# Reading a Nanobody Interface: Mutations Against a Putative Terminase Small Subunit from Lysobacter

The target is the putative terminase small subunit from Lysobacter, possibly a single domain of it.

Target sequence: MSSGFYSPEELSAHWRVPAKTLERWRTEGIGPRFCKIAGHVRYRHDDVEQFETASMRSSTTTPAQVSA

Starting nanobody design: EVQLVESGGGTVQPGGSLRLSCEVSGTDFSIFQAGWDRQAPGKQRELVATIVGLSMTDYADSVKGRFAISRDKDKNTVYLEMNNLKPEDTAVYYCDVLYRRAGSTPLELSWGQGTQVTVSS

This is the structural model for those sequences.
Amino acid sequence: MSSGFYSPEELSAHWRVPAKTLERWRTEGIGPRFCKIAGHVRYRHDDVEQFETASMRSSTTTPAQVSA
Amino acid sequence: EVQLVESGGGTVQPGGSLRLSCEVSGTDFSIFQAGWDRQAPGKQRELVATIVGLSMTDYADSVKGRFAISRDKDKNTVYLEMNNLKPEDTAVYYCDVLYRRAGSTPLELSWGQGTQVTVSS
């Protein structure tokens, strides 16, 4: 396991969002991809970063439209 | 660095409504998460509402159905619409944001100074 993972508690701290909220979002099928390792929910760092980047891209101005 | 200014607080009667605003200013940043916390005198600070991106929201059970968090993507402003206010909603309300500077740095936190909301007859 050389790639980093967040536990739900670690991601909760990283995002400052309650772990119960992350659970609800997992049930709703929204948020970063996750997996189970030995029965425990885990989030890959790469999947979290990918989600963060996508979320921030949609919440800013439309830079791809006004590049020049 | 990012700075936050809350506004929109005040005194209202029970059943009234208020809209809090949090203006987020700075250069070359993108907001990932924003939230509103509140703290009444002698009580612990509690999360009221949170938003990730523009649409992934959650609320404290005590305000669900009465409060709505939103963001204005054009102004970098975070709002909290508070309806059907009750005396127990009386508190200082704090805005917070988790953002990233251009150049792919870690997420950073900024807090506002707070705005007072008082619900009394």
């Amino acid at each position: 396991m050389s790639s980093g993972f967040y536990s739900p508690e670690e991601l909760s701290a990283h995002w400052r969002v309650p772990a119960k909220t992350l659970e609800r979002w997992r049930t709703e099928g929204i948020g970063p991809r996750f997996c189970k390792i030995a029965g425990h929910v885990r989030y890959r760092h790469d999947d979290v970063e990918q989600f963060e980047t996508a979320s921030m891209r949609s919440s800013t101005t439309t830079p791809a439209q006004v590049s020049a | 660095e990012v700075q936050l200014v809350e506004s929109g607080g005040g005194t209202v009667q029970p059943g009234g409504s208020l809209r809090l605003s949090c203006e987020v200013s700075g250069t070359d940043f993108s907001i990932f998460q924003a939230g509103w916390d509140r703290q009444a005198p002698g009580k612990q600070r509690e999360l009221v509402a949170t938003i990730v991106g523009l649409s992934m929201t959650d609320y404290a059970d005590s305000v669900k159905g009465r409060f709505a968090i939103s963001r204005d993507k054009d102004k970098n402003t975070v709002y909290l619409e508070m309806n059907n206010l009750k005396p127990e909603d009386t508190a200082v309300y704090y805005c917070d944001v988790l953002y990233r500077r251009a150049g792919s740095t870690p997420l950073e936190l900024s807090w506002g100074q707070g705005t007072q909301v008082t619900v009394s007859s």

Every structure here is a computed model, and every binding outcome is a prediction scored from such models, not a laboratory measurement.

## 1. Gly53Ile with Leu107Ile

The first design changes the starting nanobody, our first working design, at Gly53 in CDR2 and Leu107 in CDR3. The modelled interface deteriorates sharply, and the working design stays as it is. Before the change, Gly53 only grazes the target's Ser55, while Leu107 rests against the target's Met56. Afterwards the model no longer places the complex with confidence, so there are no new contacts to interpret. Glycine has no side chain, so isoleucine adds bulk at 53, which may contribute. The pair cannot tell us which mutation matters more.

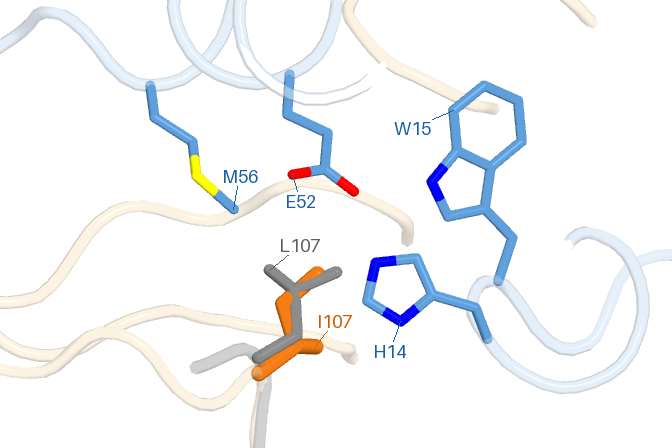
Close-up of Leu107Ile, with the old side chain in gray, the new one in orange and the target's His14, Trp15, Glu52 and Met56 in blue. Here and below, any dashes link polar atoms that lie close in one sampled model; the text follows the consensus of the predictions, so the two can differ.

## 2. Leu98Val with Leu109Arg

Both mutations lie in CDR3. Predicted binding is essentially unchanged, so the working design is kept. Leu98 starts against the target's Trp15, and the shorter Val98 holds no lasting contact. Leu109 starts against the target's Arg16. Arg109 still touches it, despite the matching positive charges, and its side chain hydrogen-bonds to the backbone of Trp15. Elsewhere, the binder's Gln33 side chain gains a hydrogen bond to the Trp15 backbone and Asp37 forms a salt bridge with Arg16, while Leu47 lets go of Pro18. Gains and losses may roughly cancel.

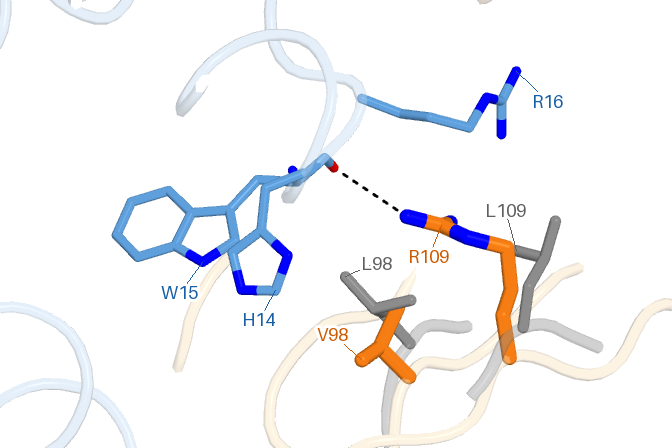
Close-up of Leu109Arg and Leu98Val, with the target's His14, Trp15 and Arg16.

## 3. Phe32Ser with Met56Gln

This design replaces Phe32 in CDR1 and the binder's Met56 in CDR2. The modelled interaction gets much weaker, and neither mutation is carried forward. In the working design Phe32 lies against the target's Trp15, Phe51, Glu52, Ser55 and Met56, and the binder's Met56 covers Trp25, Ile30, Gly31 and Phe51. With both replaced, the predicted complex loses its confident arrangement. Each change swaps a hydrophobic side chain for a polar one, a likely poor match for such a greasy surface, though their separate shares remain unknown.

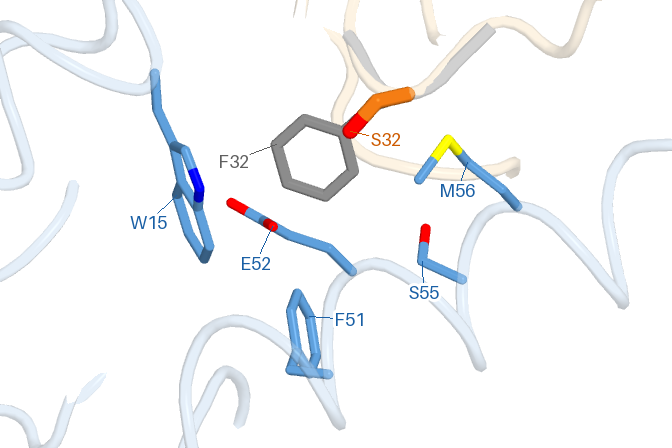
Close-up of Phe32Ser, laid onto the earlier design's pose, with the target's Trp15, Phe51, Glu52, Ser55 and Met56.

## 4. Phe32Leu with Asp58Ile

Here Phe32 in CDR1 becomes leucine and Asp58 in CDR2 becomes isoleucine. The design is predicted to diminish binding greatly, and the working design stands. Phe32 has the broad set of contacts just described. Asp58 hydrogen-bonds to the target's Thr21 and forms a salt bridge with Arg24. The model offers no reliable placement for the new pair. Leucine keeps the hydrophobic character of position 32 but loses the aromatic ring, which may matter. Asp58 changes too, so the blame cannot be assigned.

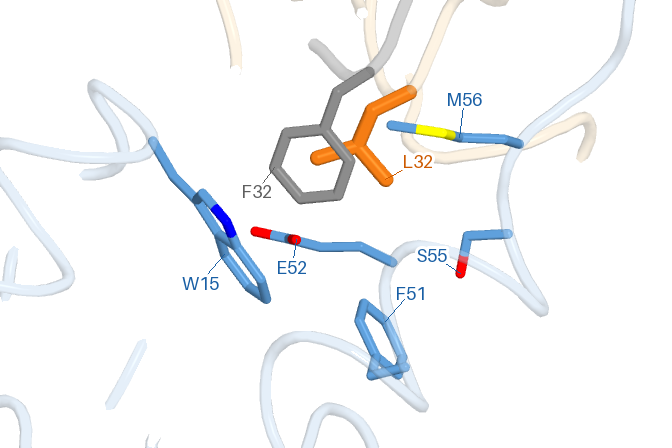
Close-up of Phe32Leu, with the target's Trp15, Phe51, Glu52, Ser55 and Met56.

## 5. Ile31Glu with Arg100Thr

One mutation falls in CDR1, the other in CDR3. The modelled interface deteriorates, and the working design is retained. Ile31 makes only marginal contact with the target's Met56 and Ser59. Arg100 does more, with a hydrogen bond to Thr53 and contact with Met56. Once both are changed, the binding pose becomes uncertain. Threonine is shorter than arginine and uncharged, so it probably cannot replace that reach, but the new negative charge at 31 may also play a part.

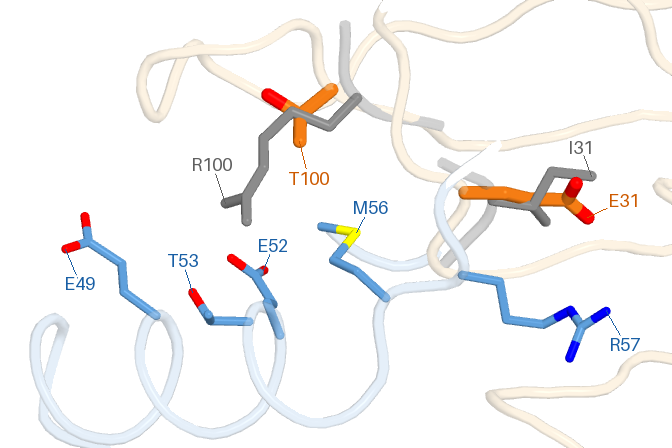
Close-up of Arg100Thr and Ile31Glu, with the target's Glu49, Glu52, Thr53, Met56 and Arg57.

## 6. Ser30Ala with Thr50Asp

Ser30 sits in CDR1 and Thr50 in CDR2. Together their mutations are predicted to diminish binding, so the working design does not change. Ser30 touches the target's Met56, and Thr50 comes only marginally close to Val17. The altered complex is not modelled with confidence. Aspartate brings a negative charge near a hydrophobic valine, a plausible handicap, yet the contribution of Ser30Ala cannot be separated from it.

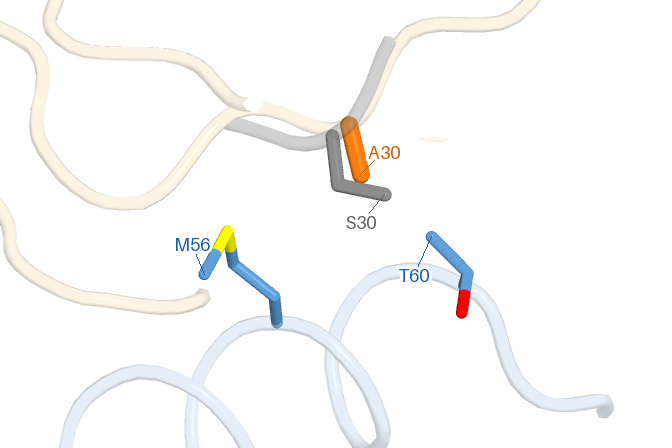
Close-up of Ser30Ala, with the target's Met56 and Thr60.

## 7. Gly53Gln with Leu107Val

This design returns to Gly53 in CDR2 and Leu107 in CDR3 with different replacements. The modelled interaction again gets much weaker, and the working design holds. The starting contacts are those seen before: a glancing one from Gly53 to the target's Ser55, and a firmer one from Leu107 to Met56. No dependable pose emerges afterwards. Valine is hydrophobic but smaller than leucine, and glutamine adds bulk where glycine had none. Either could hurt, and the two positions have still not been tested apart.

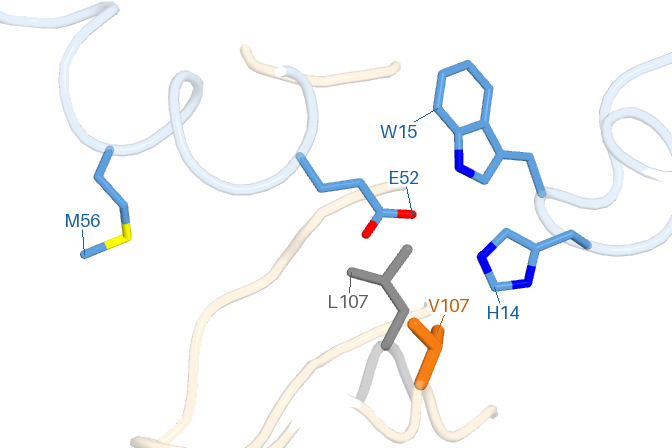
Close-up of Leu107Val, with the target's His14, Trp15, Glu52 and Met56.

## 8. Ser104Gly

A single CDR3 mutation is tested here. Predicted binding stays level, and the working design is kept. Ser104 has no lasting contact with the target, and neither does Gly104. Removing a small side chain that touches nothing would be expected to change little.

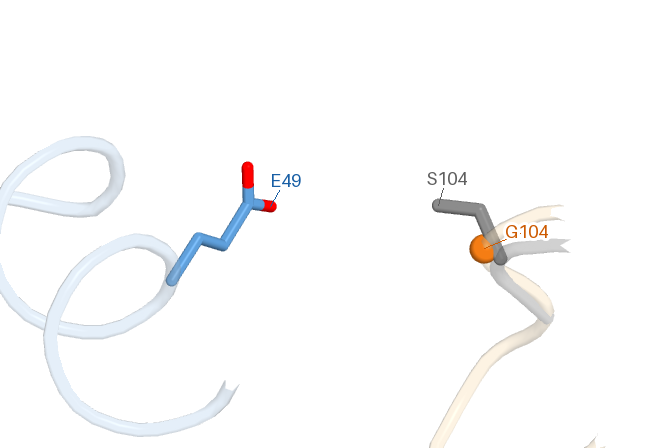
Close-up of Ser104Gly, with the target's Glu49.

## 9. Leu98Ser

Leu98, in CDR3, is now changed alone. The modelled interface deteriorates, and leucine stays in the working design. Leu98 rests against the target's Trp15, whereas Ser98 only skims Trp15 and Arg16. Serine is smaller and more polar, so it probably offers the tryptophan too little hydrophobic surface. Because nothing else changes, this loss can be assigned to position 98.

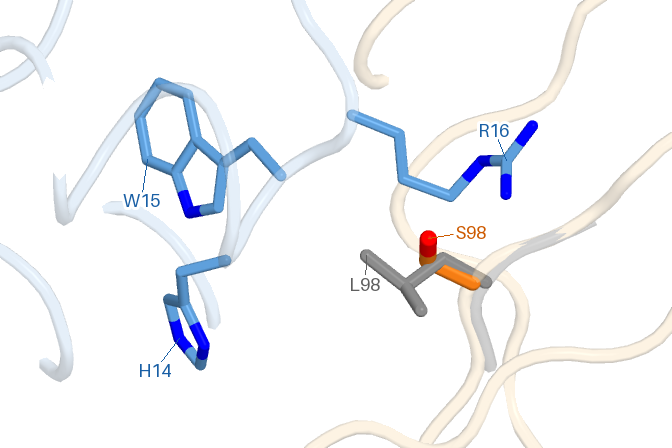
Close-up of Leu98Ser, with the target's His14, Trp15 and Arg16.

## 10. Phe32Leu with Leu107Lys

Phe32Leu reappears, this time beside a lysine at position 107 in CDR3. The design is predicted to cut binding heavily, and the working design remains. Phe32 gives up its aromatic ring against the target's Trp15, Phe51, Glu52, Ser55 and Met56, while Leu107 gives up a hydrophobic contact with Met56. The model cannot settle on a pose. Lysine's charge is a doubtful partner for methionine, but Phe32Leu has now featured in two failing pairs and may be just as responsible.

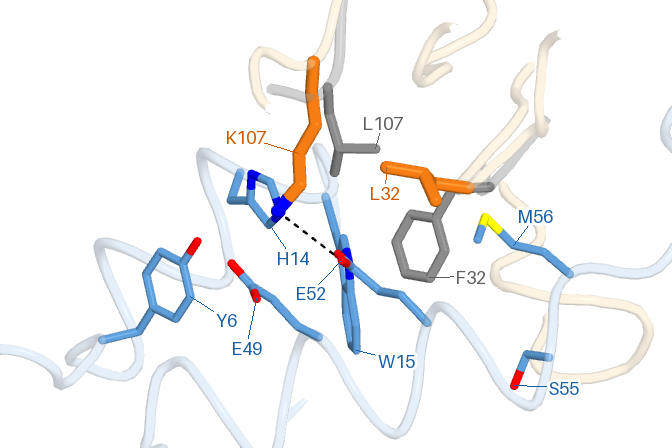
Close-up of Phe32Leu and Leu107Lys, with the target's Tyr6, His14, Trp15, Glu49, Glu52, Ser55 and Met56.

## 11. Phe32Tyr with Ser104Thr

The next design combines a CDR1 mutation with one in CDR3. The modelled interaction weakens severely, and Phe32 stays in the working design. Tyrosine keeps the ring that leucine lacks, but adds a polar hydroxyl group. Ser104 touches nothing in the working design and tolerates glycine, so Phe32Tyr is the likelier culprit, although threonine at 104 is never tested alone. The new complex has no trustworthy pose. One inference is that the hydroxyl fits poorly among the contacts Phe32 makes.

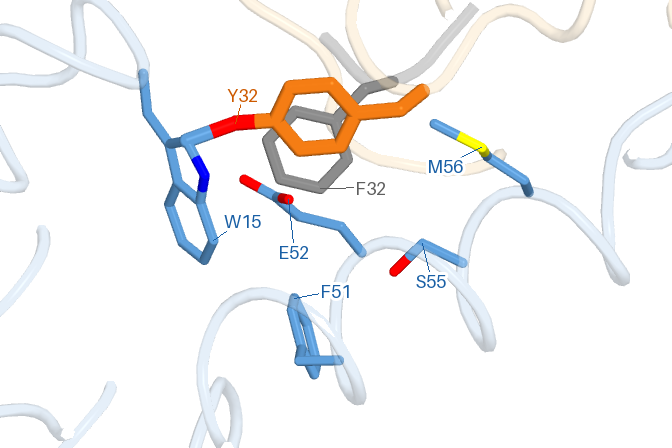
Close-up of Phe32Tyr, with the target's Trp15, Phe51, Glu52, Ser55 and Met56.

## 12. Thr50Ile with Arg100Tyr

These mutations sit in CDR2 and CDR3. The modelled interface deteriorates, and the working design is unchanged. This time there are contacts to read. Ile50 settles against the target's Val17, where Thr50 had barely reached. Tyr100 touches Glu52 and Met56 and hydrogen-bonds to Glu52, replacing Arg100's hydrogen bond to Thr53. The whole pose shifts: the binder's Gln33 side chain gains hydrogen bonds to the backbones of Trp15 and Arg16, while Leu107 loses Met56. On paper the gains look generous, so the contacts do not explain the decline.

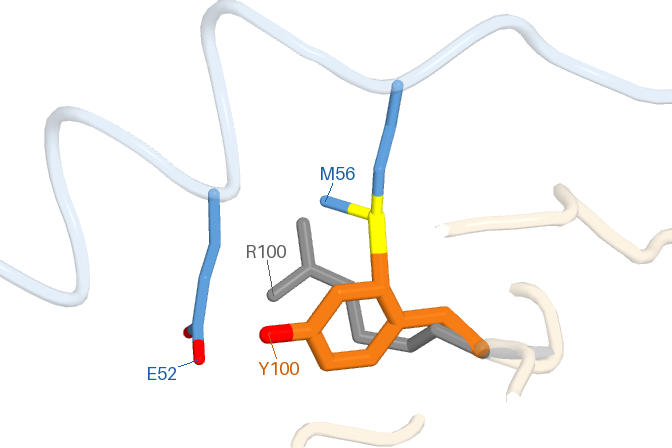
Close-up of Arg100Tyr, with the old binder laid onto the new pose and the target's Glu52 and Met56.

## 13. Val52Arg

Val52 in CDR2 is replaced on its own. The predicted loss of binding is large, and valine stays in the working design. Val52 lies against the target's Trp25 and Phe51, both aromatic. With Arg52 in its place, the model loses confidence in how the partners meet. A long, charged side chain probably suits this hydrophobic spot badly, and no second mutation clouds the comparison.

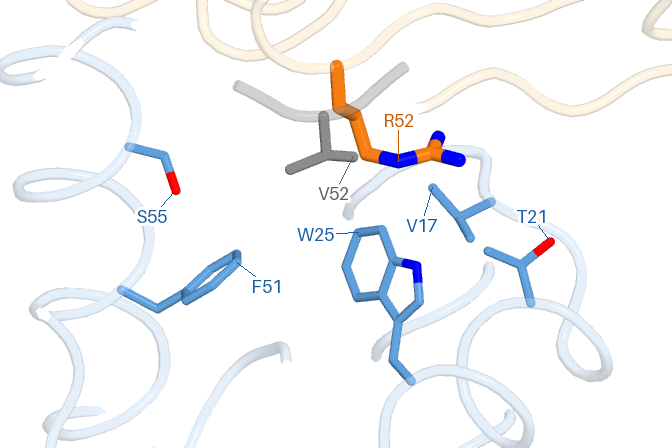
Close-up of Val52Arg, with the target's Val17, Thr21, Trp25, Phe51 and Ser55.

## 14. Arg100Phe

Position 100 in CDR3 is now tested alone. The mutation is predicted to diminish binding, and Arg100 remains in the working design. Phe100 rests against the target's Glu52 and Met56 but cannot keep the hydrogen bond to Thr53. Around it, Ser30, Phe32 and Leu107 all lose contact with Met56, while Leu98 gains Arg16. Phenylalanine has neither arginine's charge nor its hydrogen-bonding ability, which may explain part of the loss.

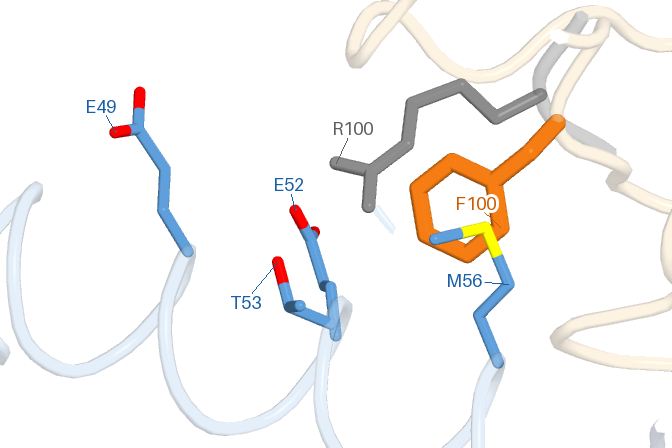
Close-up of Arg100Phe, with the target's Glu49, Glu52, Thr53 and Met56.

## 15. Gln33Ile with Met56Ile

This design places isoleucine at position 33 in CDR1 and position 56 in CDR2. Predicted binding holds steady, and the working design carries on without either mutation. Gln33 only brushes the target's Trp15, Arg16 and Val17, while Ile33 rests more firmly on Trp15. Ile56 keeps Trp25 and Ile30 but drops Gly31 and Phe51. Both side chains at 56 are hydrophobic, which may be why the swap is tolerated, though a gain at 33 could be masking a cost.

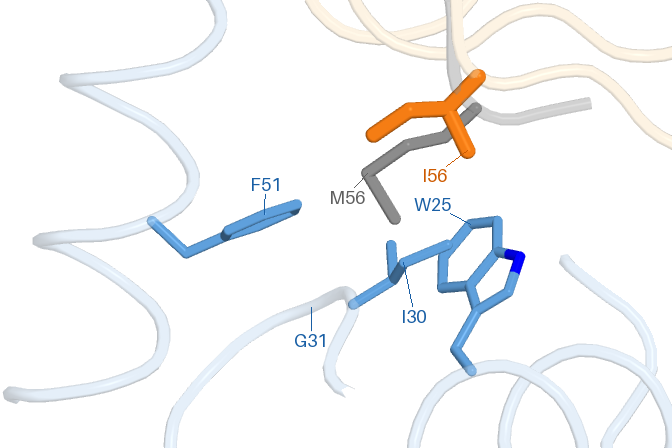
Close-up of Met56Ile, with the target's Trp25, Ile30, Gly31 and Phe51.

## 16. Gln33Arg with Thr57Phe

Position 33 in CDR1 changes again, now alongside position 57 in CDR2. The modelled interface improves, and both mutations enter the working design. Where Gln33 had only glancing contacts, the Arg33 side chain hydrogen-bonds to the backbones of the target's Trp15 and Arg16 and lies against Arg16. Thr57 barely meets Trp25, while Phe57 forms hydrogen bonds through its own backbone to Arg24 and Trp25. Arginine's length and hydrogen-bonding ability plausibly help, but this pair alone does not divide the credit.

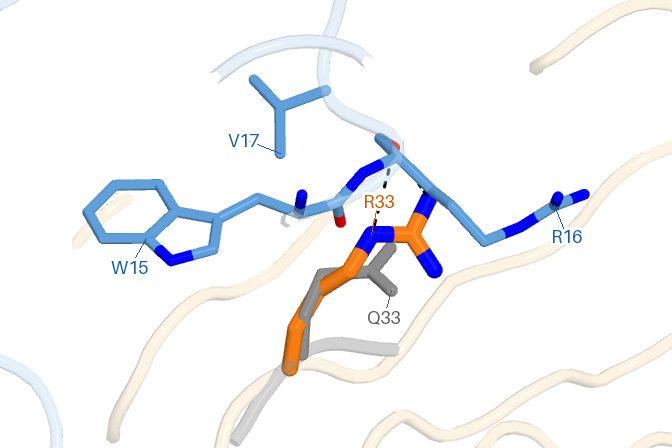
Close-up of Gln33Arg, with the target's Trp15, Arg16 and Val17.

## 17. Asp58Thr

Asp58 in CDR2 is changed by itself in the updated working design. The mutation is predicted to boost binding, and Thr58 is carried forward. Asp58 had a hydrogen bond to the target's Thr21 and a salt bridge with Arg24. Thr58 gives up both, and instead rests against Pro18 and Thr21. The listed contacts do not account for a gain that comes with losing a salt bridge. The useful lesson is that a visible charge pair need not be worth keeping.

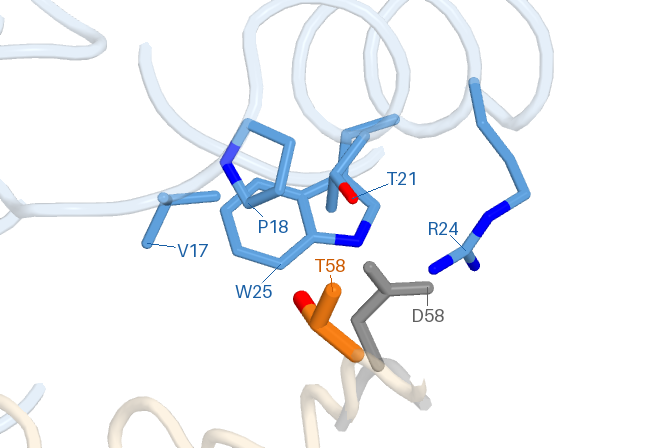
Close-up of Asp58Thr, with the target's Val17, Pro18, Thr21, Arg24 and Trp25.

## 18. Phe57Thr

This design restores the original threonine at position 57 in CDR2, leaving Arg33 and Thr58 in place. Predicted binding barely moves, and the working design keeps Phe57. The hydrogen bond to the target's Arg24 survives, as it comes from the binder's backbone rather than the side chain. The framework's Arg71 loses a hydrogen bond to Ser59, with no evident penalty. Phe57 therefore seems to add little here, which makes Arg33 the likelier source of the gain the two brought together.

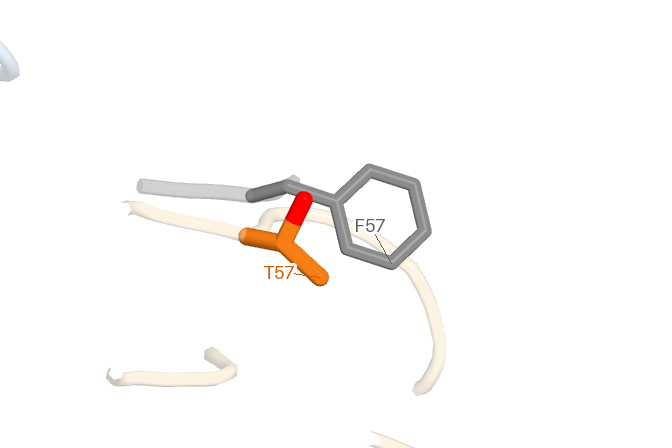
Close-up of Phe57Thr, where no target residue is close enough to be drawn.

## 19. Ser30Ile with Leu98Ile

The last design puts isoleucine at position 30 in CDR1 and position 98 in CDR3. The modelled interaction gets stronger, and both mutations join the working design. Ser30 touches the target's Met56 and Thr60, and Ile30 keeps only Met56. Ile98 holds Trp15, as Leu98 did, and adds Arg16. Two hydrogen bonds to Ser59 disappear, one from the backbone of Ile31 and one from Arg71. Added hydrophobic surface at 30 may outweigh them, but the pair does not show which mutation helps more.

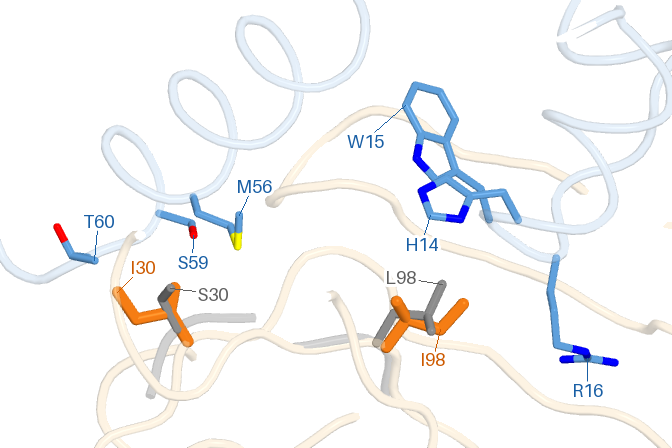
Close-up of Leu98Ile and Ser30Ile, with the target's His14, Trp15, Arg16, Met56, Ser59 and Thr60.

## The final design

The overall best is this last working design, which carries Ser30Ile, Gln33Arg, Thr57Phe, Asp58Thr and Leu98Ile. Its predicted binding is far better than that of the starting nanobody, and its interface is modelled with confidence.

Final design: EVQLVESGGGTVQPGGSLRLSCEVSGTDFIIFRAGWDRQAPGKQRELVATIVGLSMFTYADSVKGRFAISRDKDKNTVYLEMNNLKPEDTAVYYCDVIYRRAGSTPLELSWGQGTQVTVSS

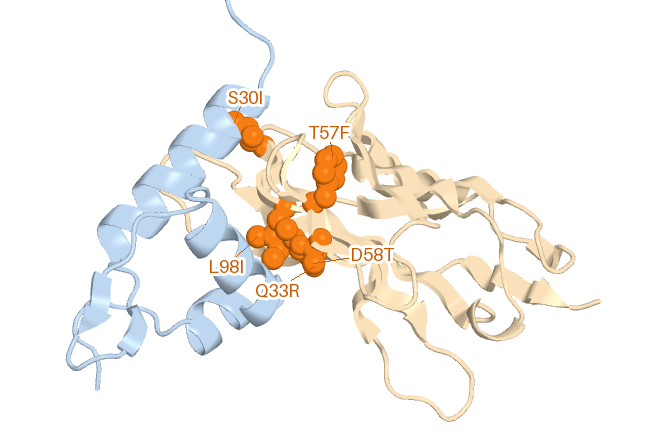
The whole final complex, with the target in pale blue, the binder in pale orange and the side chains that differ from the start as orange spheres.

## What this target wants from a binder

The predictions favor a hydrophobic core facing the target's Trp15, Trp25, Phe51 and Met56. Phenylalanine at 32 looks central: serine, leucine and tyrosine all accompany large losses, though always beside a second mutation. Val52 should stay small and hydrophobic, since arginine there fails on its own. Position 56 appears to accept methionine or isoleucine, while glutamine was tried only in a failing pair. Position 98 favors a hydrophobic side chain able to cover Trp15; serine alone is worse, and isoleucine appears in an improved pair. Leu107 is best left alone for now, as every replacement accompanies a large loss, though none was isolated.

Around that core, the predictions favor selected polar groups. Arginine at 33 reaches the backbones of Trp15 and Arg16, and is probably behind the gain it shared with Phe57. Arginine at 100 is worth keeping: phenylalanine alone is worse, threonine and tyrosine fare no better in pairs, and in the final model Arg100 forms a salt bridge with Glu52. At 58, threonine is favored over aspartate, even at the cost of a salt bridge with Arg24.

What to avoid is charge or polarity pressed against the aromatic patch, and added bulk at Gly53, where both attempts fail in pairs. Position 104 matters little when changed to glycine, and position 57 seems equally forgiving. Above all, weigh contacts with care: more of them did not always mean stronger predicted binding.